A glutamate with an arginine and a lysine for close neighbours stands on a helix of the target, a BON domain-containing protein from a Gammaproteobacteria bacterium. An antibody Fv covers this helix and the adjoining loop and strand. Every structure and binding effect described here comes from computation, not measurement.

Target: MVGSEGRTIGEYTDDRGIHTIVKVRLIKEASILARRINVDVHKGVVTLYGRVRSESERRRAKELVVTVKGVTTVEDRLLVRP

Starting design: VH: QVQLVQSGAEVKKPGSSVKVSCKASGGSLKSYFISWVRQAPGQGLEWMGWILAEFGIPNYAQKFQGRVIITADESSNTAYMELNSLKSEDTAVYYCAKIELEEDKERGTTRLSNFSIWGQGTMVTVSS VL: DIVLTQTPLSLPVSLGDQASISCRSSQSLLESNGDDSLHWYLQKPGQSPKLLIYKVSNRHSGVPDRFSGSGSGTDFTLKISRVEAEDLGVYFCSQGVASNTDTFGAGTKLELK

This is the structural model for those sequences.
Amino acid sequence: MVGSEGRTIGEYTDDRGIHTIVKVRLIKEASILARRINVDVHKGVVTLYGRVRSESERRRAKELVVTVKGVTTVEDRLLVRP
Amino acid sequence: QVQLVQSGAEVKKPGSSVKVSCKASGGSLKSYFISWVRQAPGQGLEWMGWILAEFGIPNYAQKFQGRVIITADESSNTAYMELNSLKSEDTAVYYCAKIELEEDKERGTTRLSNFSIWGQGTMVTVSS
Amino acid sequence: DIVLTQTPLSLPVSLGDQASISCRSSQSLLESNGDDSLHWYLQKPGQSPKLLIYKVSNRHSGVPDRFSGSGSGTDFTLKISRVEAEDLGVYFCSQGVASNTDTFGAGTKLELK
């Protein structure tokens, strides 16, 4: 069903929905240790903080998060701790 | 020197499907966000969707949701856009374009930005 | 959804004229980081669009300095100080890629009188 605002059921992406989708995608990606990554969402801005094992993991996390509908900007506050 | 080279023009009947290819050269598609944009004759530009090739994650414009399938094949360095259930109003030139990922190191921010590199376009004509 | 409104839709000029093209957004394009996410493209006859100016005022590589962009929030302008034949074509403004509301203005055709 498509609503008058151009959204469908299940495609609504408020901050809670964005947060959930981001967490799920990070967890599913084998090259990312999601349990060390914390996620805050505010009006489509996603802040990533915590730890990643490499610069490559940092980059992959940001690229993956920017794919989530409703995300406009990723704020990277991750620390690289090998 | 990254270039996007698209497949040739196609003539299709209403109700059929078309699949347009977009091959990257001078760089690996793996790290690219590829967008698809169409332009009906004498009209403006209409965004259809994009894909992050490495993860195979597409995002579709609502107008095309359910009719468009965007994919990428890293082994052939090629992205694809398939549009189903064609109608005469789907007659257009279809473009692929590389989306720039903007990073601001001082602010620590990352976001998708402009369409920096465009393919040459593929004319798709839908006529009975 | 954000609507981009370009004026004029057709801009007849003589070579050497100054040209000015407006793009107005239905909502502010100012991002949390202080940048406006508005871009300009030129499509010459028979060609694909090409990036001209990004983030309001930044010229893309190889774009001559006779092109300049300005504006903020909801009102943006592209100026050409002295129109040359190679500048003829359709100019599009655009906003955003990461949202499900990527949009283009309808275009402004720069053409000879």

H: and L: mark the antibody's heavy and light chains, and unprefixed residues are the target's. Numbering runs sequentially along each chain. Each step mutates the template, meaning the best design so far, and is compared with it.

## Step 1: H:L52V, H:T109W

H:Leu52 rests against Glu63 and Thr67 on the helix, and H:Thr109 against Thr73 and Glu75 on the strand. What happens when the first shrinks and the second grows?

Result: Predicted affinity falls sharply. No reliable pose emerges, so contacts cannot explain the loss, though tryptophan may be too bulky beside the strand.

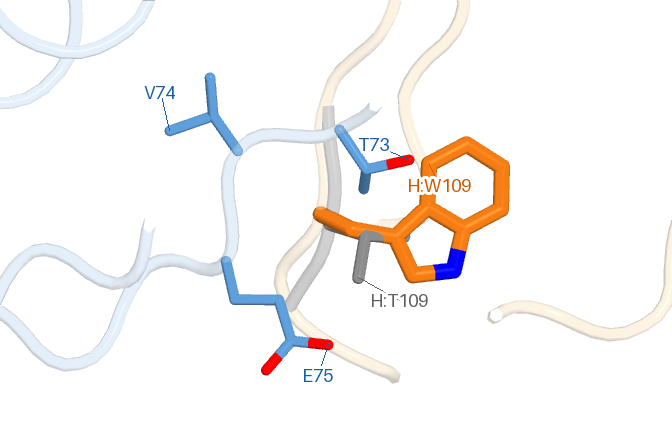
H:T109W near Thr73, Val74 and Glu75, with the old side chain gray, the new one orange and target residues blue. Here and below, any dashes link polar atoms that lie close in one sampled model; the discussion ignores those that don't recur across predictions.

## Step 2: H:E54I, H:R111K

H:Glu54 forms a salt bridge with Arg60 but lies near the like-charged Glu63. H:Arg111 leans on Thr73. How do isoleucine and lysine compare?

Result: The pair is predicted to be tolerated, and the template stays. Isoleucine lies against Arg60, while lysine only grazes Thr72 and Thr73. Losing an attraction and a repulsion together may roughly cancel.

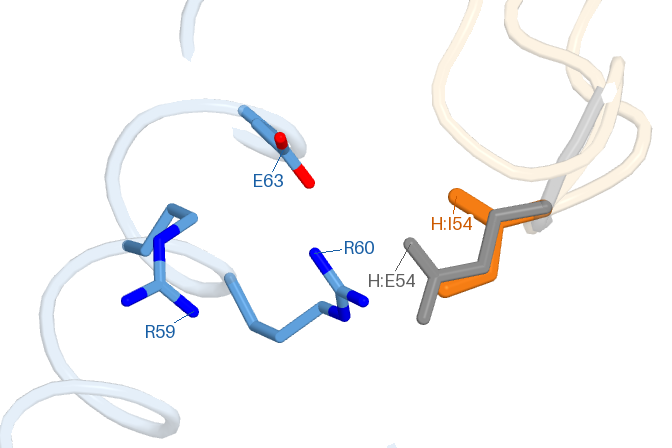
H:E54I beside Arg59, Arg60 and Glu63.

## Step 3: H:L101Y, L:S32T

H:Leu101 brushes Glu63 and Val66, and L:Ser32 brushes Val45. What do larger side chains do here?

Result: Computed binding goes down steeply, and the model cannot place the antibody with confidence. Tyrosine, the bigger change, might crowd the helix.

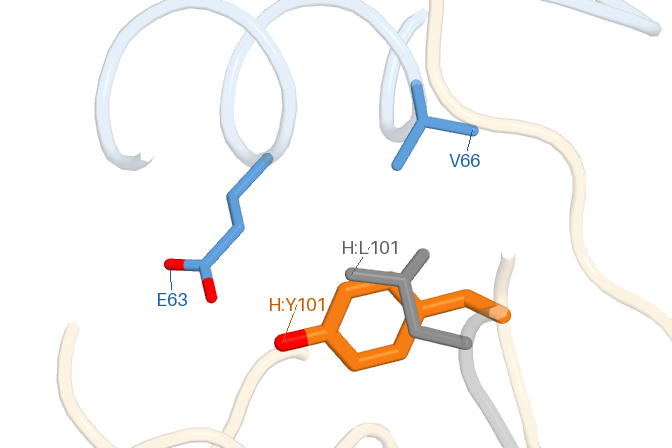
H:L101Y overlaid on the template's pose, with Glu63 and Val66.

## Step 4: H:L52A, L:A98Y

H:Leu52 contacts Glu63 and Thr67, while L:Ala98 just reaches Val71 and Thr72. What follows from trimming one and enlarging the other?

Result: Predicted affinity rises, and this becomes the template. L:Tyr98 lies against Thr72. H:Ala52 only skims Thr67, but H:Phe33, H:Phe55 and H:Leu101 all gain contact with Glu63. The smaller residue may let its neighbours settle onto the helix, although the two mutations are not separated here.

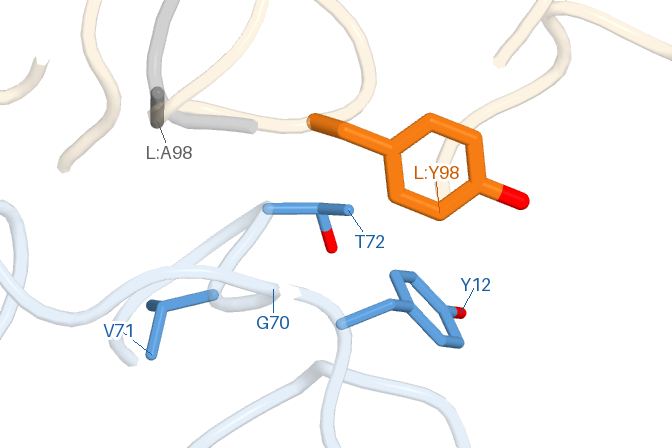
L:A98Y near Gly70, Val71 and Thr72, with the old binder overlaid on the new pose.

## Step 5: H:E54R, L:V97F

H:Glu54 now pairs with Arg59 and Arg60, still close to Glu63. L:Val97 lightly touches Thr72. How does a charge reversal fare alongside a new ring?

Result: The combination is predicted to be advantageous and is carried forward. H:Arg54 makes a salt bridge with Glu63 while lying along Arg60, and L:Phe97 covers Thr72. Elsewhere, H:Leu101 meets Val66 and H:Arg111 hydrogen-bonds to the Thr72 backbone. Pairing with Glu63 may be worth more than pairing with the arginines.

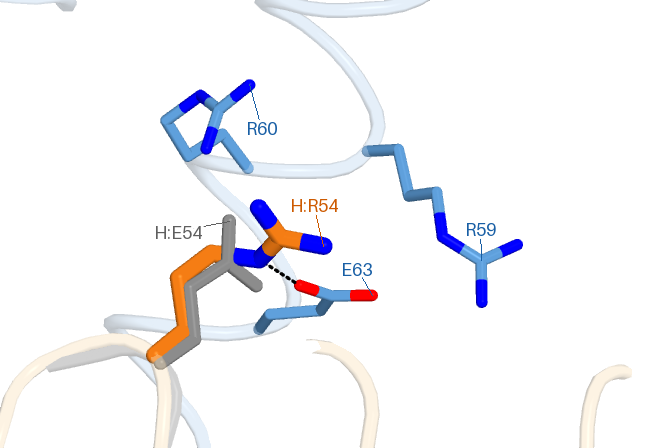
H:E54R among Arg59, Arg60 and Glu63.

## Step 6: H:F33Y, L:S37Q

H:Phe33 sits against Glu63 and Val66, whereas L:Ser37 has no lasting contact with the target. What do an added hydroxyl and a longer polar side chain bring?

Result: Computed binding goes up, and both mutations enter the template. H:Tyr33 keeps Val66 and hydrogen-bonds to the Glu63 backbone, while H:Arg111 gains a bond to Thr73. The hydroxyl is a plausible contributor, but L:Gln37, though clear of the target, could act indirectly.

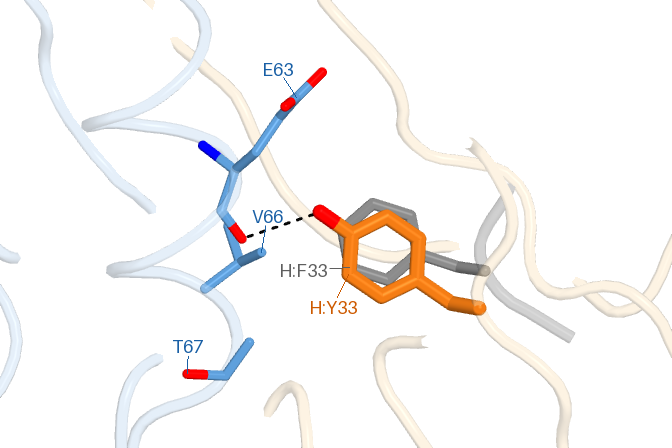
H:F33Y with Glu63, Val66 and Thr67.

## Step 7: H:S113T, L:T101S

Neither H:Ser113 nor L:Thr101 steadily touches the target. Does exchanging serine and threonine matter?

Result: Predicted affinity holds level, so the template is kept. Both positions remain out of contact. H:Arg111 loses its hydrogen bonds to Thr72 and Thr73, and L:Glu31 its bond to Thr73, suggesting that these contribute little.

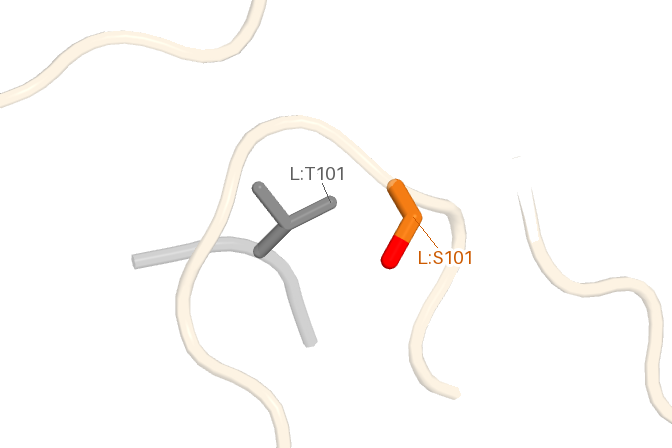
L:T101S, with the old binder overlaid on the new pose and no target residue near enough to draw.

## Step 8: H:E102D, L:T101S

H:Glu102, like L:Thr101, makes no regular contact with the target. What if both are shortened?

Result: Computed binding is about unchanged, as is the template. H:Asp102 stays clear and L:Ser101 grazes Glu11. These conservative swaps probably lie too far out to matter.

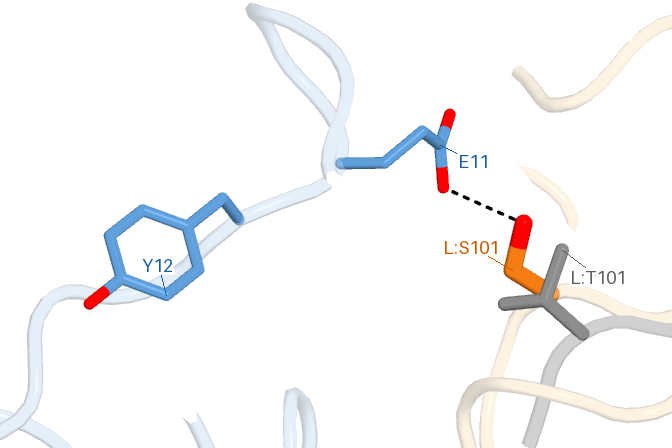
L:T101S near Glu11 and Tyr12.

## Step 9: H:F55Y, H:R111S

H:Phe55 nestles among Glu29, Arg60, Glu63 and Leu64. H:Arg111 hydrogen-bonds to Thr73 and the Thr72 backbone. How do hydroxyl-bearing replacements fare?

Result: Predicted affinity falls. H:Tyr55 bonds to Glu63 but stops packing against Arg60, and H:Ser111 scarcely reaches the target. L:Ser99 also loses its backbone pairing with Val71. Either mutation could be responsible.

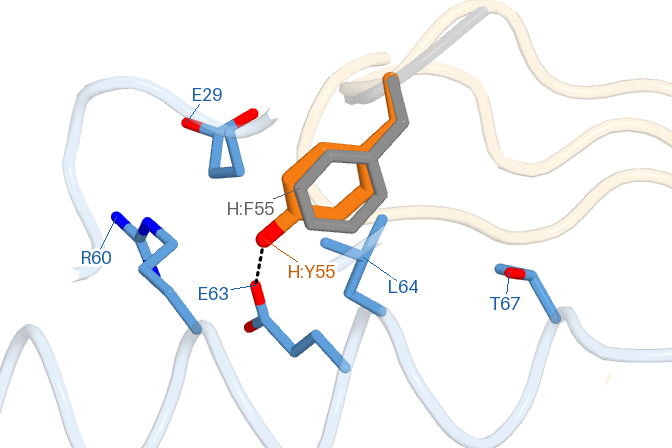
H:F55Y amid Glu29, Arg60, Glu63 and Leu64.

## Step 10: H:F55Y, H:L112F

H:Phe55 occupies the same niche, and H:Leu112 rests on Val66. What does tyrosine do with an aromatic partner mutation?

Result: This pair is predicted to be severely damaging. H:Tyr55 bonds to Glu63 and the Arg60 backbone, and H:Phe112 still meets Val66, so the contacts explain little. Burying a hydroxyl may cost more than its bonds repay, and the ring at H:112 may fit poorly.

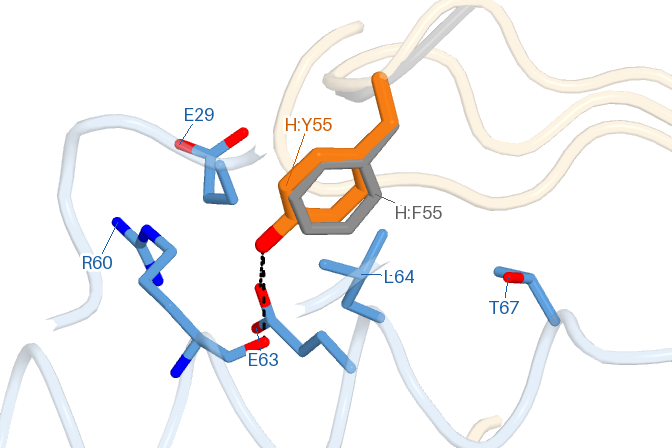
H:F55Y with Glu29, Arg60, Glu63 and Leu64.

## Step 11: H:F55L, H:L101M

H:Phe55 reaches from Glu29 to Leu64, while H:Leu101 contacts Val66. Can other hydrophobic residues stand in?

Result: Computed binding goes far down. H:Leu55 retains only Leu64, H:Met101 trades Val66 for Glu63, and H:Tyr33 loses its bond to the helix backbone. Hydrophobicity without the matching shape seems insufficient.

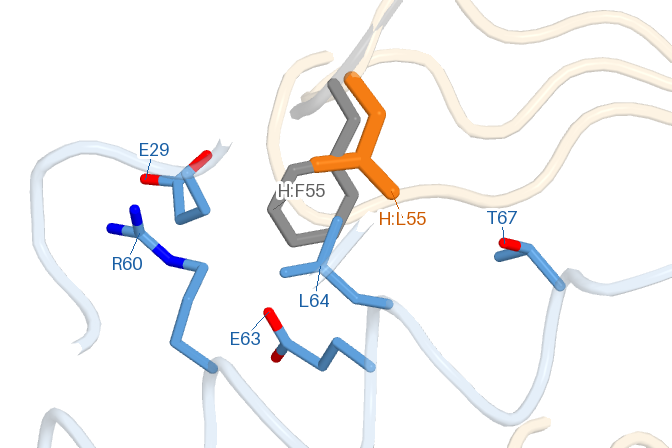
H:F55L beside Glu29, Arg60, Glu63 and Leu64.

## Step 12: H:L101K, H:G108H

H:Leu101 lies on Val66, and H:Gly108 pairs backbone to backbone with Asp76. What do lysine and histidine offer near the target's acidic residues?

Result: Predicted affinity falls heavily. H:Lys101 forms a salt bridge with Glu63, and H:His108 keeps the backbone bond while resting against Asp76. These gains may not make up for leaving Val66 and bringing a charge into a hydrophobic spot.

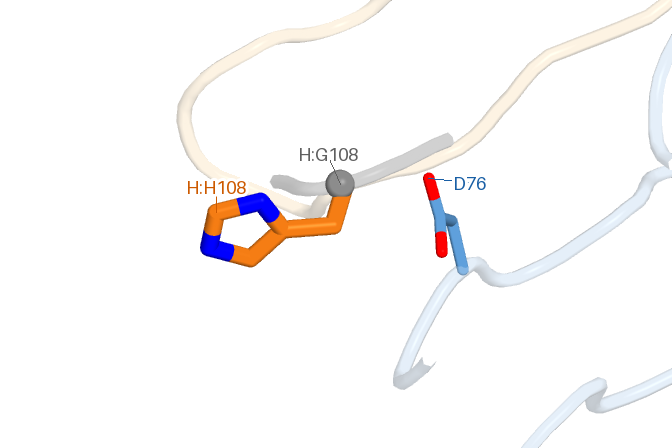
H:G108H next to Asp76.

## Step 13: H:L101N, L:T101Y

H:Leu101 touches Val66, while L:Thr101 is off the interface. What comes of a polar amide at the first and a ring at the second?

Result: The mutations are predicted to be strongly damaging. The pose shifts, and neither new residue holds a contact. Every tested replacement of H:Leu101 accompanies a large loss, which points to the leucine, though each has a partner mutation.

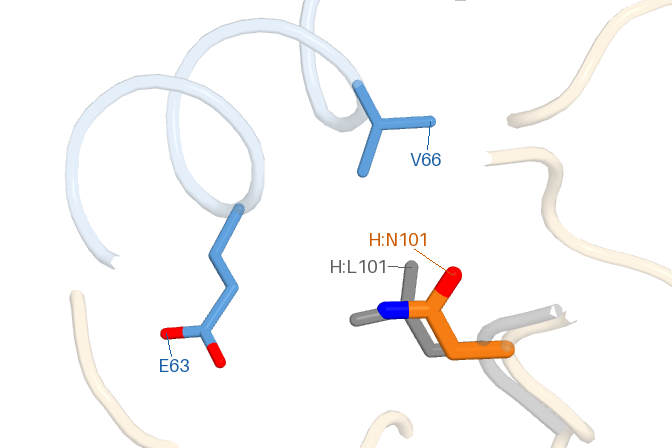
H:L101N with Glu63 and Val66.

## Step 14: H:T110N, H:R111K

H:Thr110 leans on Lys62 and pairs with the Val74 backbone. H:Arg111 bonds to Thr72 and Thr73. How do other polar residues serve along this strand?

Result: Computed binding goes down drastically, leaving no trustworthy pose. Since H:R111K is tolerated in step 2, albeit in an earlier template, suspicion falls on H:T110N. Threonine's branched side chain favors the extended shape that strand pairing needs.

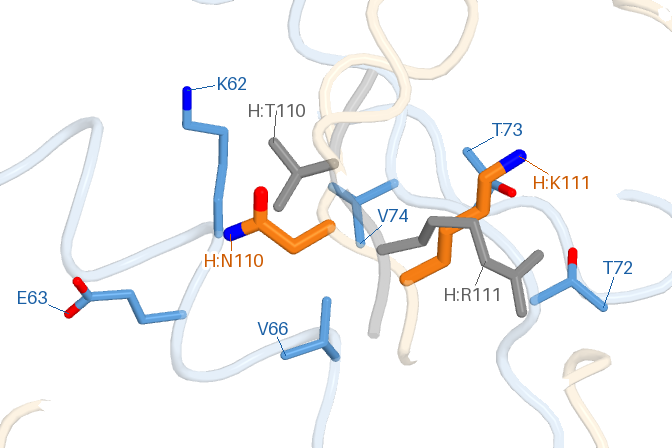
H:T110N and H:R111K overlaid on the template's pose, with Lys62, Thr72, Thr73 and Val74.

## Step 15: L:F97I, L:Y98T

L:Phe97 covers Thr72, and L:Tyr98 covers Gly70 and Thr72. What happens without these rings?

Result: Predicted affinity barely moves, and the template stands. L:Ile97 only brushes Thr72, but L:Thr98 keeps the tyrosine's contacts. This loop apparently accepts smaller side chains.

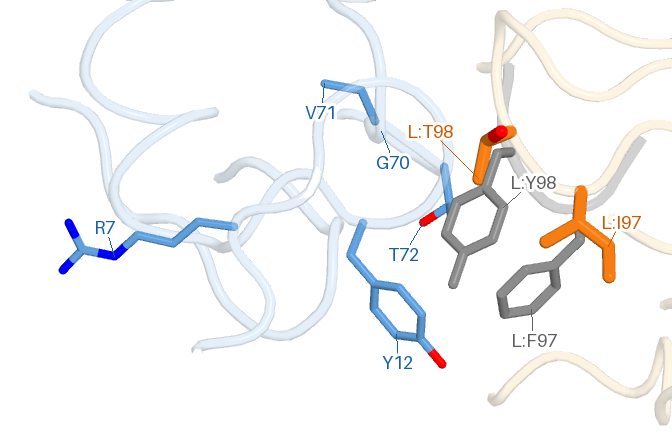
L:F97I and L:Y98T near Gly70, Val71 and Thr72.

## Step 16: H:Y33R, H:G108N

H:Tyr33 touches Val66 and bonds to the Glu63 backbone, while H:Gly108 pairs with Asp76. How do arginine and asparagine compare?

Result: Both together are predicted to be tolerated, without displacing the template. H:Arg33 finds no stable partner, H:Asn108 preserves the backbone bond, and H:Ile57 gains contact with Thr67. The tyrosine's bond thus looks dispensable, perhaps offset by the new packing.

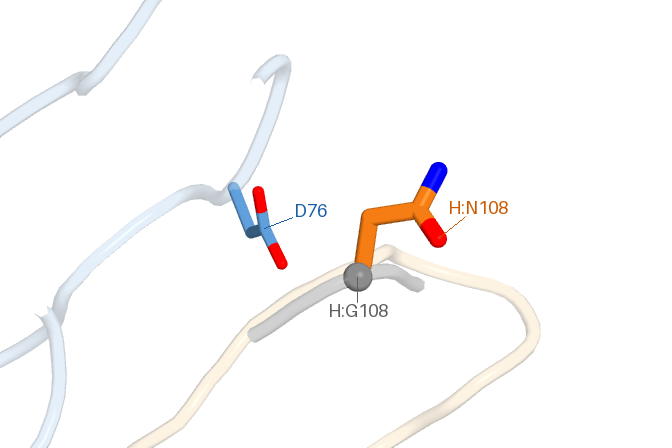
H:G108N beside Asp76.

## Step 17: L:Y98A, L:T101S

L:Tyr98 lies over Gly70 and Thr72, and L:Thr101 stays away from the target. What does restoring the original alanine do, alongside the serine?

Result: Computed binding stays about level, and the template remains. L:Ala98 just grazes Thr72, and L:Ser101 makes no contact. This hints that the gain in step 4 owes more to H:L52A.

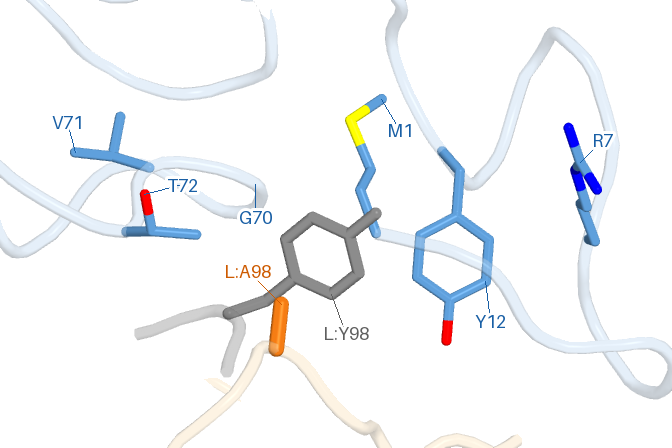
L:Y98A near Gly70, Val71 and Thr72.

## Step 18: L:F97V, L:Y98A

L:Phe97 and L:Tyr98 both contact Thr72, with the tyrosine also on Gly70. What if both revert to their starting residues?

Result: The reversion is predicted to be tolerated, leaving the template in place. L:Val97 skims Thr72 and L:Ala98 meets Gly70. By inference, the heavy-chain mutations supply most of the gains in steps 4 and 5.

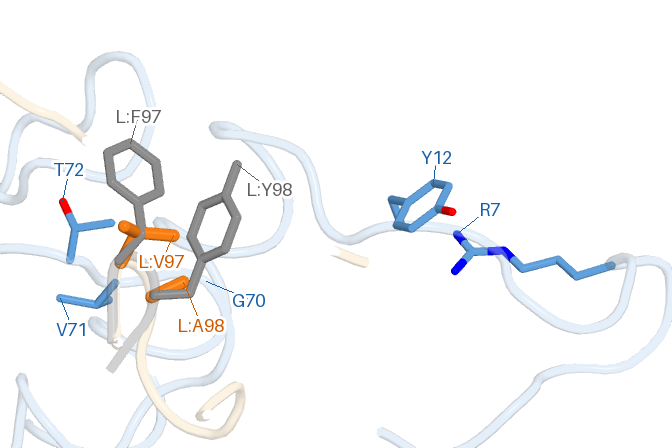
L:F97V and L:Y98A with Gly70, Val71 and Thr72.

## The design and its target

The best design is the template from step 6, carrying H:F33Y, H:L52A, H:E54R, L:S37Q, L:V97F and L:A98Y. Its predicted binding is far stronger than the starting design's, and its interface is modelled with confidence.

Final design: VH: QVQLVQSGAEVKKPGSSVKVSCKASGGSLKSYYISWVRQAPGQGLEWMGWIAARFGIPNYAQKFQGRVIITADESSNTAYMELNSLKSEDTAVYYCAKIELEEDKERGTTRLSNFSIWGQGTMVTVSS VL: DIVLTQTPLSLPVSLGDQASISCRSSQSLLESNGDDQLHWYLQKPGQSPKLLIYKVSNRHSGVPDRFSGSGSGTDFTLKISRVEAEDLGVYFCSQGFYSNTDTFGAGTKLELK

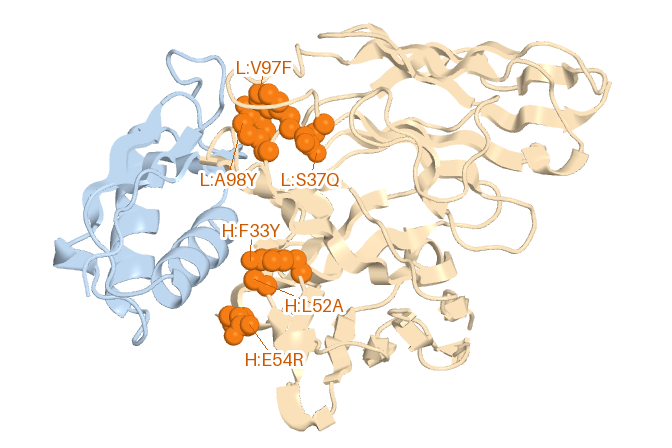
The whole final complex, with the target pale blue, the binder pale orange and side chains that differ from the start as orange spheres.

On the helix, the predictions favor a small residue at H:52, arginine at H:54 to pair with Glu63, and phenylalanine at H:55 in the niche between Glu29 and Leu64. They favor leucines at H:101 and H:112 against Val66, with H:Trp50 on Thr67 present throughout but untested. Tyrosine suits H:33 without appearing essential.

Along the strand, they favor backbone pairing from H:108 to Asp76 and H:110 to Val74, with threonines kept at H:109 and H:110. The light-chain positions L:97 and L:98 accept both large and small side chains.

Because the mutations come in pairs, the warnings are inferences. The predictions argue against replacing H:Phe55 or H:Leu101, adding bulk at H:109 or H:112, and giving up well-fitted hydrophobic packing for an extra hydrogen bond or salt bridge.